Interviewer: The target is the putative catalytic core domain of an archaeal MazG NTP pyrophosphohydrolase: MVRNEREIKELKEELLKITGFIADFGTDREFNDEDVKFSTDVTDALSWVLEEISTEHFRSNAYLNIANLKKLAEKIEKRTGRKLEDYE

The starting nanobody, numbered sequentially, is: QVQLVESGGGLVQPGGSLRLSCVDSRSISRRRFSNWYRQAPGKERELVAALNYFGNTNYADSVKGRFTISRDNAKNTVYLQMRDLKPEDTAVYYCNLKTFRYPYDSPWGQGTQVTVSS

Structure prediction before any mutation:
């Protein structure tokens, strides 16, 4: 079971309103609050679910930056000899 | 009320360089994304370069290594530095500056024409 579309849209719009207010009028300290950063990431994920962001774009370094995650994994493989593809 | 003004386009020979500028009249300093798009005749508008607020950049494969997006917060201006220009870069270039409040819904400006021909 997943949340219905209306519920997803309502949460997204609430977060955008609050984080947008902080972004537009807040100090750098207020905007760099950990909850603001987390909420921004959540709104991006909800927008992807709502098909407002394509999967290709969402996977890019504009959002998830999967290429960098893979790079970090390769660094670990070289250091430890463990393989990501064998990891369960 | 939002006014985006692109400038810096022109006619240039292959291998040449141009720097495009995008100025936003709004007083809001923080942008979720600062993007450049282009549209060649008969083609759809395509994303060329993106800069998010946190400094991450993304480029179309066709321009990687040749184009650089940057931002000058003091001037409220976003730049696209284009080097090693090719005839296929000929297009109208548009900036699109998205806020944290409206990260997906932003008006377009008139654009600036870039023409690369010998």
């Amino acid at each position: 079971m997943v949340r219905n579309e209306r519920e997803i849209k309502e949460l997204k719009e609430e977060l955008l309103k609050i984080t947008g207010f902080i972004a537009d009028f807040g100090t750098d300290r207020e905007f760099n609050d950990e909850d603001v950063k987390f909420s921004t990431d959540v709104t991006d994920a909800l927008s992807w679910v709502l098909e407002e962001i394509s999967t290709e774009h969402f996977r890019s370094n504009a959002y998830l930056n999967i290429a960098n995650l893979k790079k970090l994994a390769e660094k670990i493989e070289k250091r430890t000899g463990r393989k990501l593809e064998d990891y369960e | 009320q939002v006014q985006l003004v692109e400038s810096g386009g022109g006619l240039v020979q292959p291998g040449g360089s141009l720097r495009l500028s995008c100025v936003d009249s709004r007083s809001i300093s923080r942008r979720r994304f600062s993007n450049w798009y282009r549209q060649a005749p008969g083609k759809e508008r395509e994303l060329v370069a993106a800069l998010n607020y946190f400094g991450n950049t993304n480029y179309a494969d066709s321009v990687k290594g040749r184009f650089t997006i940057s931002r000058d917060n003091a001037k409220n201006t976003v730049y696209l530095q284009m080097r090693d220009l090719k005839p296929e870069d000929t297009a109208v270039y548009y900036c699109n500056l998205k806020t944290f409040r409206y990260p997906y819904d932003s008006p377009w400006g008139q654009g600036t024409q870039v023409t690369v021909s010998s």

Designer: All structures and outcomes here are model predictions, not experimental measurements.

Interviewer: Does T57I, in CDR2, make a better or a worse binder?

Designer: Neither; predicted binding stays comparable. Both residues hydrogen-bond to target N61 through their own backbone, which probably explains why the side chain matters little. The starting design remains the reference.

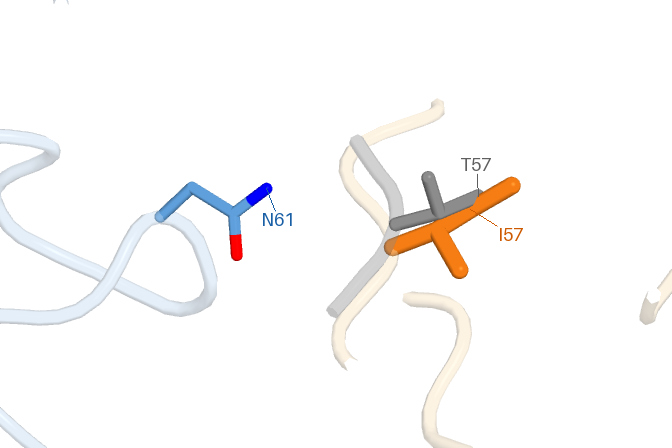
T57I near target N61, with the old side chain gray, the new one orange and target residues blue. Each close-up shows one of several predicted models, with close polar atoms joined by dashes; some don't hold up in repeat predictions, and the text doesn't count them.

Interviewer: Is Y53I/N58T/R101Y a better binder than the reference?

Designer: No, it is predicted to be poorer, with no reliable placement. In the reference, CDR2's Y53 rests against target F31, N58 only grazes the target, and CDR3's R101 forms a salt bridge with target E13. Losing that ring or that charge could hurt, but the effects cannot be separated.

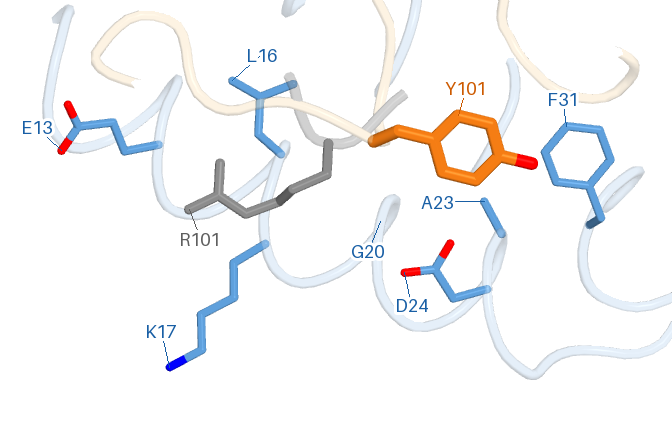
R101Y with target E13, L16 and K17.

Interviewer: Does F100T, in CDR3, improve or worsen binding?

Designer: It worsens predicted binding and leaves the pose uncertain. The phenylalanine lies against target A23, F31 and T40. Threonine is probably too small and polar to cover that largely nonpolar patch.

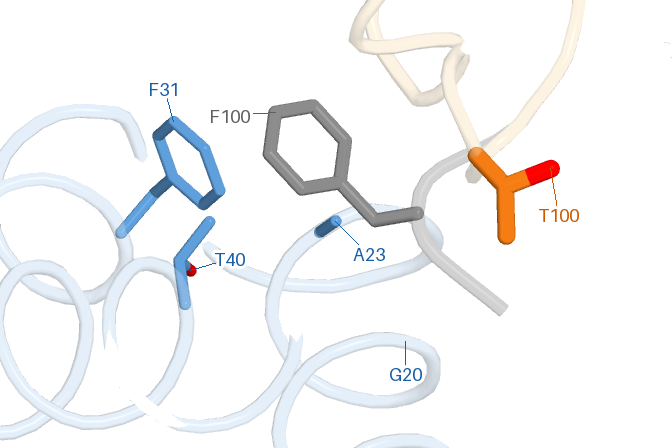
F100T overlaid on the reference pose, with target A23, F31 and T40.

Interviewer: Does F54R/P103G leave binding intact?

Designer: No, it is predicted to impair binding, and no dependable pose emerges. F54 in CDR2 has no consistent contact to lose, whereas P103 in CDR3 touches target L16. Glycine may remove that packing and loosen the loop, though the arginine could also contribute.

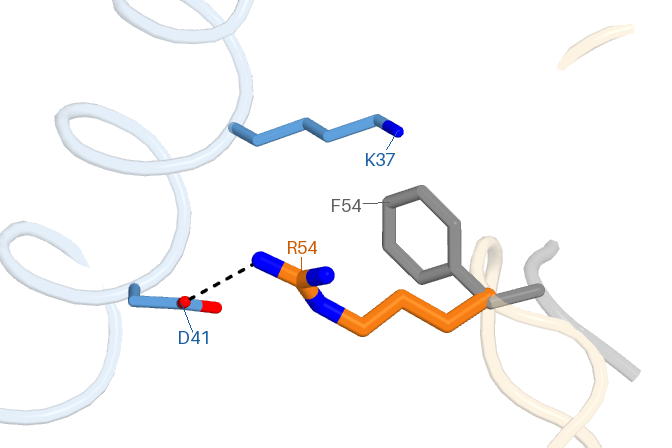
F54R with target K37 and D41.

Interviewer: Is F100H/R101D favourable or unfavourable?

Designer: Unfavourable in the prediction, with the placement unresolved. Histidine makes position 100 more polar, while aspartate reverses the charge that pairs with target E13. Either could account for the loss.

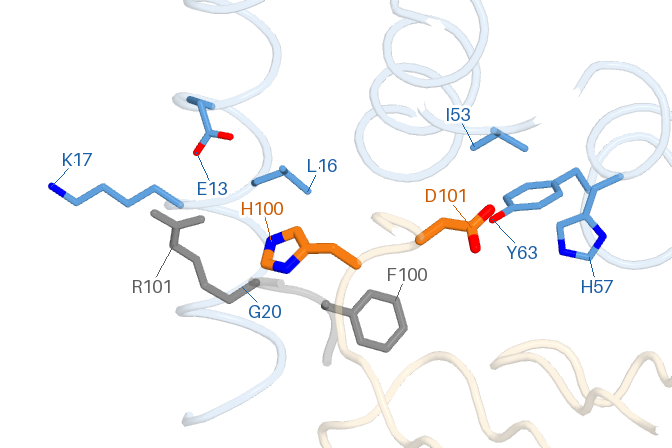
F100H/R101D overlaid on the reference pose, with target E13, L16 and K17.

Interviewer: True or false: R30Q/F100I and the reference bind about equally.

Designer: True, as predicted. R30 in CDR1 hydrogen-bonds to the backbone of target A23, G26 and T27 and pairs with D28; glutamine keeps none of this. The pose shifts, losing binder R32's salt bridge to target D44 and binder Y104's contacts with S47. However, binder R31 takes over at A23 and G26, and I100 covers the phenylalanine's patch plus target T19, which may compensate. The reference is unchanged.

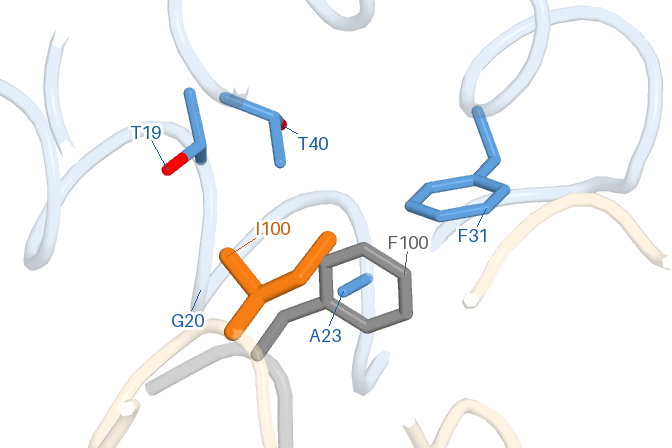
F100I with target T19, A23, F31 and T40.

Interviewer: Does S29T/R32K/Y104F make a better or a worse binder?

Designer: A better one by prediction, and it becomes the reference. In CDR1, position 29 still has no steady contact, and lysine preserves the salt bridge to target D44. In CDR3, F104 gives up tyrosine's hydrogen bond to target S47 but packs against S47, I53 and now E52. Binder F33 also gains target A62, and binder N52 bonds to N61's backbone. No single substitution can be credited.

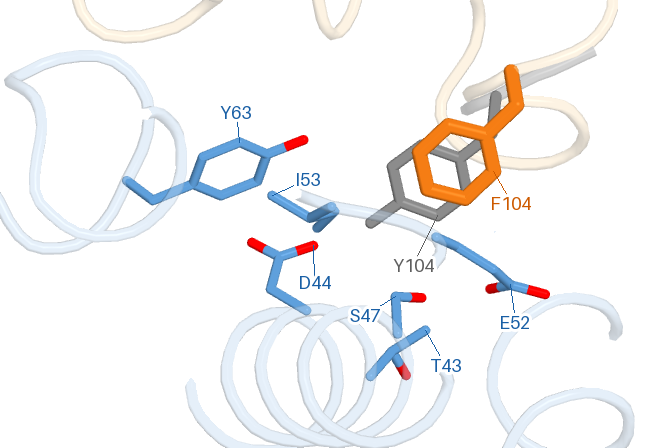
Y104F with target S47, E52 and I53.

Interviewer: Is I28F/R30T/F104Y better than this reference?

Designer: No, its predicted binding is poorer. Position 28 in CDR1 still touches target D24, but threonine loses R30's network. Y104 leaves target E52 and I53 to hydrogen-bond with T43 and D44, and the shifted pose loses binder K32's salt bridge. Binder R31 steps in again, apparently without making up the difference.

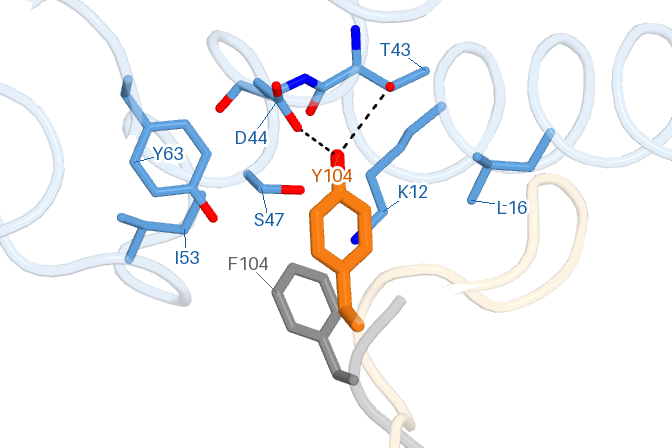
F104Y with target T43, D44, S47 and I53.

Interviewer: Does R30V/T57S improve or worsen binding?

Designer: It worsens predicted binding greatly, leaving no trustworthy pose. Valine offers neither arginine's hydrogen bonds nor its charge for target D28. Since position 57 binds through its backbone and tolerates isoleucine, R30V is the likelier cause.

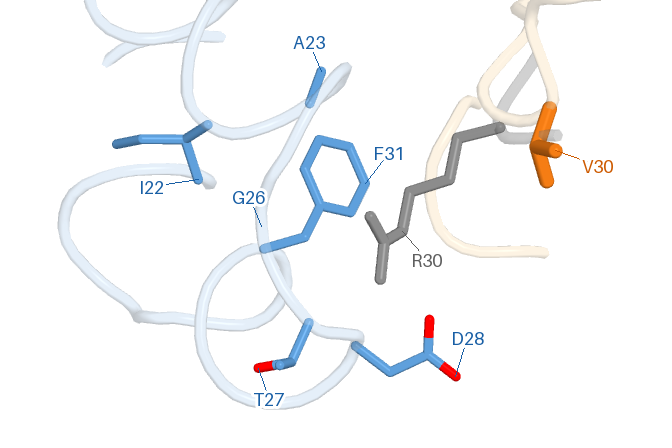
R30V with target A23, G26, T27 and D28.

Interviewer: Does F33K, in CDR1, leave binding intact?

Designer: No, predicted binding is impaired. Phenylalanine sits against target A62 and Y63. Lysine keeps touching Y63 and hydrogen-bonds to it and target H57, but loses A62, while binder N52 and N56 lose contacts with the same target loop. The ring's packing seems worth more than the new polar bonds.

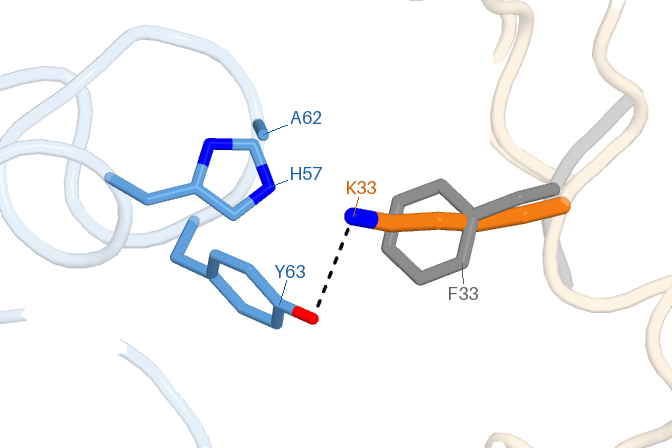
F33K with target H57, A62 and Y63.

Interviewer: Is I28H/N56Y/R101G favourable or unfavourable?

Designer: Strongly unfavourable in the prediction, with no reliable placement. It alters I28 beside target D24 and CDR2's N56, which bonds to target N61's backbone, and removes the charge facing target E13. Every replacement of R101 so far accompanies a loss, though never as a lone substitution.

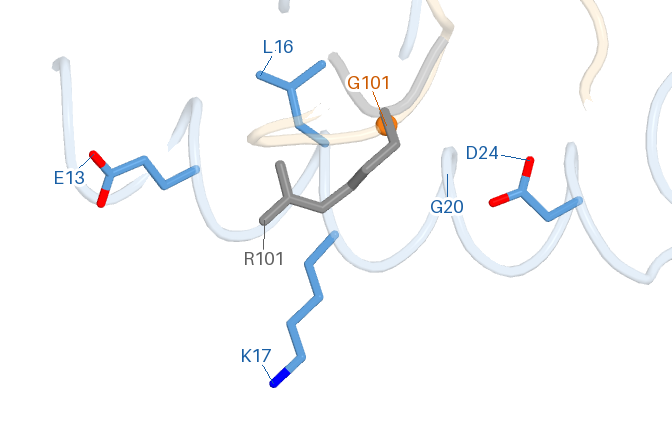
R101G with target E13, L16 and K17.

Interviewer: True or false: F54E/F104H and the reference bind about equally.

Designer: False; the variant is predicted to bind better and becomes the reference. Histidine keeps a ring against target S47, E52 and I53 and adds a hydrogen bond to S47, plausibly suiting this partly polar spot. E54 has no steady contact here. Binder Y53 gains target T40, while binder N52 and N56 lose bonds to N61. Either substitution could drive the gain.

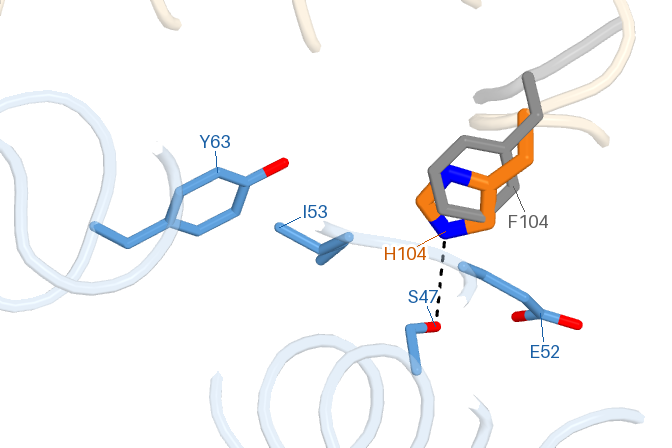
F104H with target S47, E52 and I53.

Interviewer: Does K98E, in CDR3, make a better or a worse binder?

Designer: A far better predicted binder, and the new reference. Neither residue has a steady target contact. Elsewhere, binder T29 bonds to target D24's backbone, framework L47 and CDR2's N58 settle against target H57, and binder T57 loses its bond to N61. The effect may be indirect; the contacts do not explain its size.

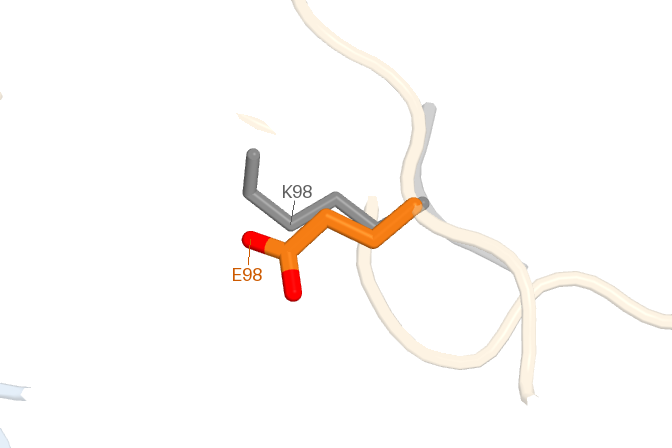
K98E, with no target residue close enough to draw.

Interviewer: Is I28G/F100G better than the reference?

Designer: No, it is predicted to be far poorer, and its pose is uncertain. I28 now only brushes target D24, so stripping away the ring that covers target A23, F31 and T40 is the likelier cause.

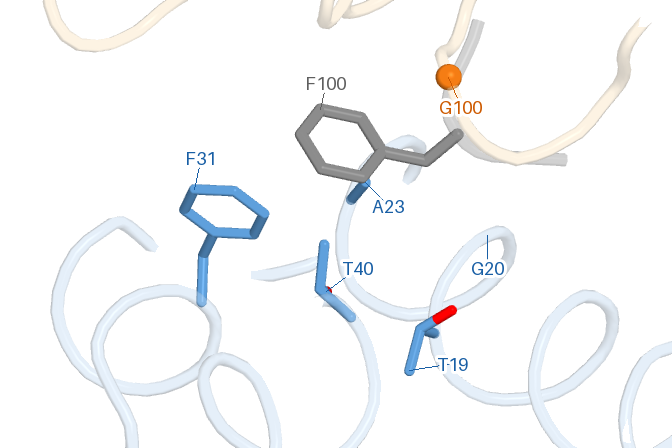
F100G overlaid on the reference pose, with target A23, F31 and T40.

Interviewer: Does R30Y improve or worsen binding?

Designer: It worsens predicted binding. Tyrosine still packs against target A23 and F31 and hydrogen-bonds to D28, but the salt bridge and arginine's bonds to the target backbone disappear, as does binder T29's bond to D24. Bulk evidently cannot replace that polar network.

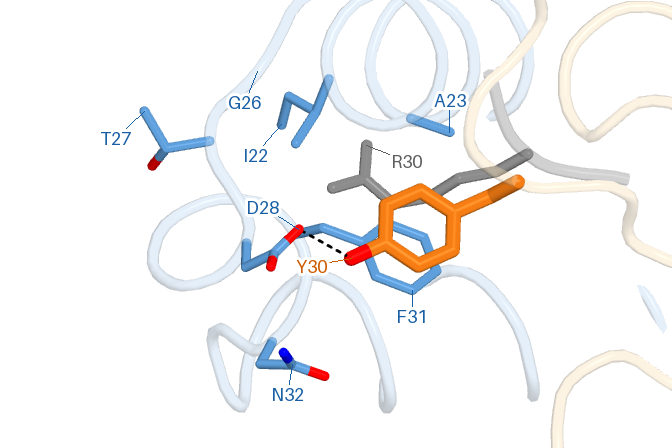
R30Y with target A23, G26, D28 and F31.

Interviewer: Does R30Y/N58H leave binding intact?

Designer: No, predicted binding is severely impaired. Y30 behaves much as before, adding a backbone bond to target A23. H58 stays against target H57 and S60 but loses asparagine's hydrogen bond to H57. The drop exceeds that of R30Y alone, suggesting that this bond matters.

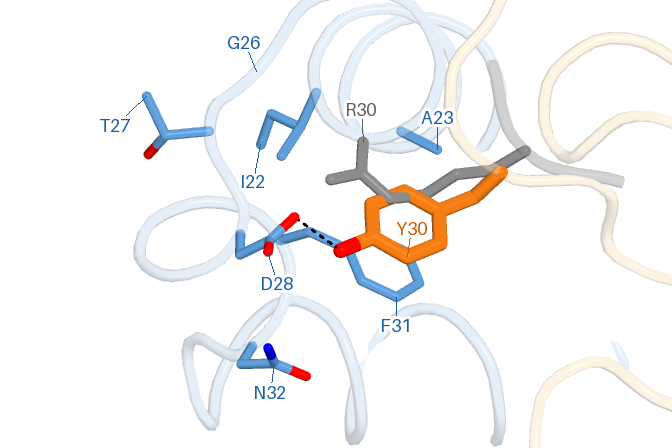
R30Y in the R30Y/N58H variant, with target A23, D28 and F31.

Interviewer: Is T29S/N58G/H104Y favourable or unfavourable?

Designer: Very unfavourable, as modelled. Serine loses the bond to target D24, glycine abandons target H57, and tyrosine trades target E52 for S47 while keeping I53. New contacts from binder E54 to target K37 and binder T57 to A62 do not appear to compensate. The individual costs are unclear.

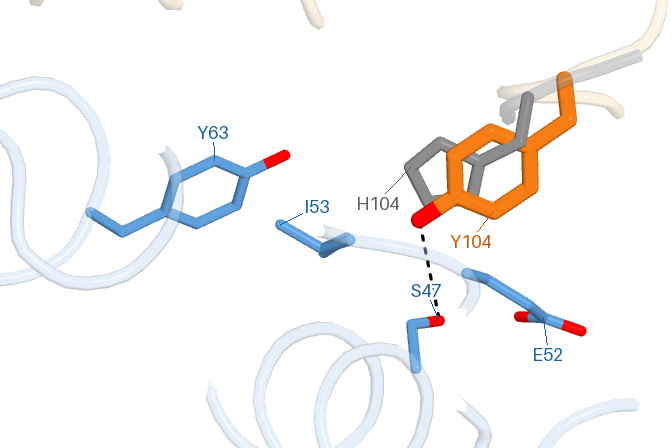
H104Y with target S47, E52 and I53.

Interviewer: Which design is best overall?

Designer: The one carrying S29T/R32K/F54E/K98E/Y104H, predicted to bind far better than the start, with a confidently modelled interface: QVQLVESGGGLVQPGGSLRLSCVDSRSITRRKFSNWYRQAPGKERELVAALNYEGNTNYADSVKGRFTISRDNAKNTVYLQMRDLKPEDTAVYYCNLETFRYPHDSPWGQGTQVTVSS

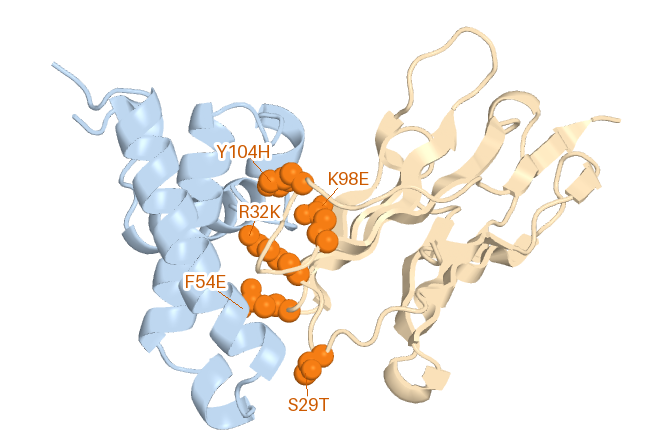
The final complex, with the target pale blue, the binder pale orange and substituted side chains as orange spheres.

Interviewer: What does this target want from a binder?

Designer: The predictions favour a large hydrophobic side chain at binder position 100, over target A23, F31 and T40, and arginine at 30 for target D28 and the nearby backbone. They favour keeping positive charges at 32 and 101, facing target D44 and E13, phenylalanine at 33 against A62 and Y63, and asparagine at 58 for H57. Binder T29, Y53 and P103 add supporting contacts.

Histidine or phenylalanine at 104, against target E52 and I53, features in improved variants, although H104's bond to S47 is absent from the final model. That model also pairs binder E54 with target K37. Glutamate at 98 gives the clearest gain without a steady contact of its own.

The predictions argue against small or polar residues at 100, lysine at 33 and tyrosine at 30. Less certainly, because those substitutions come in combination, they discourage replacing N58 or R101, or returning to tyrosine at 104.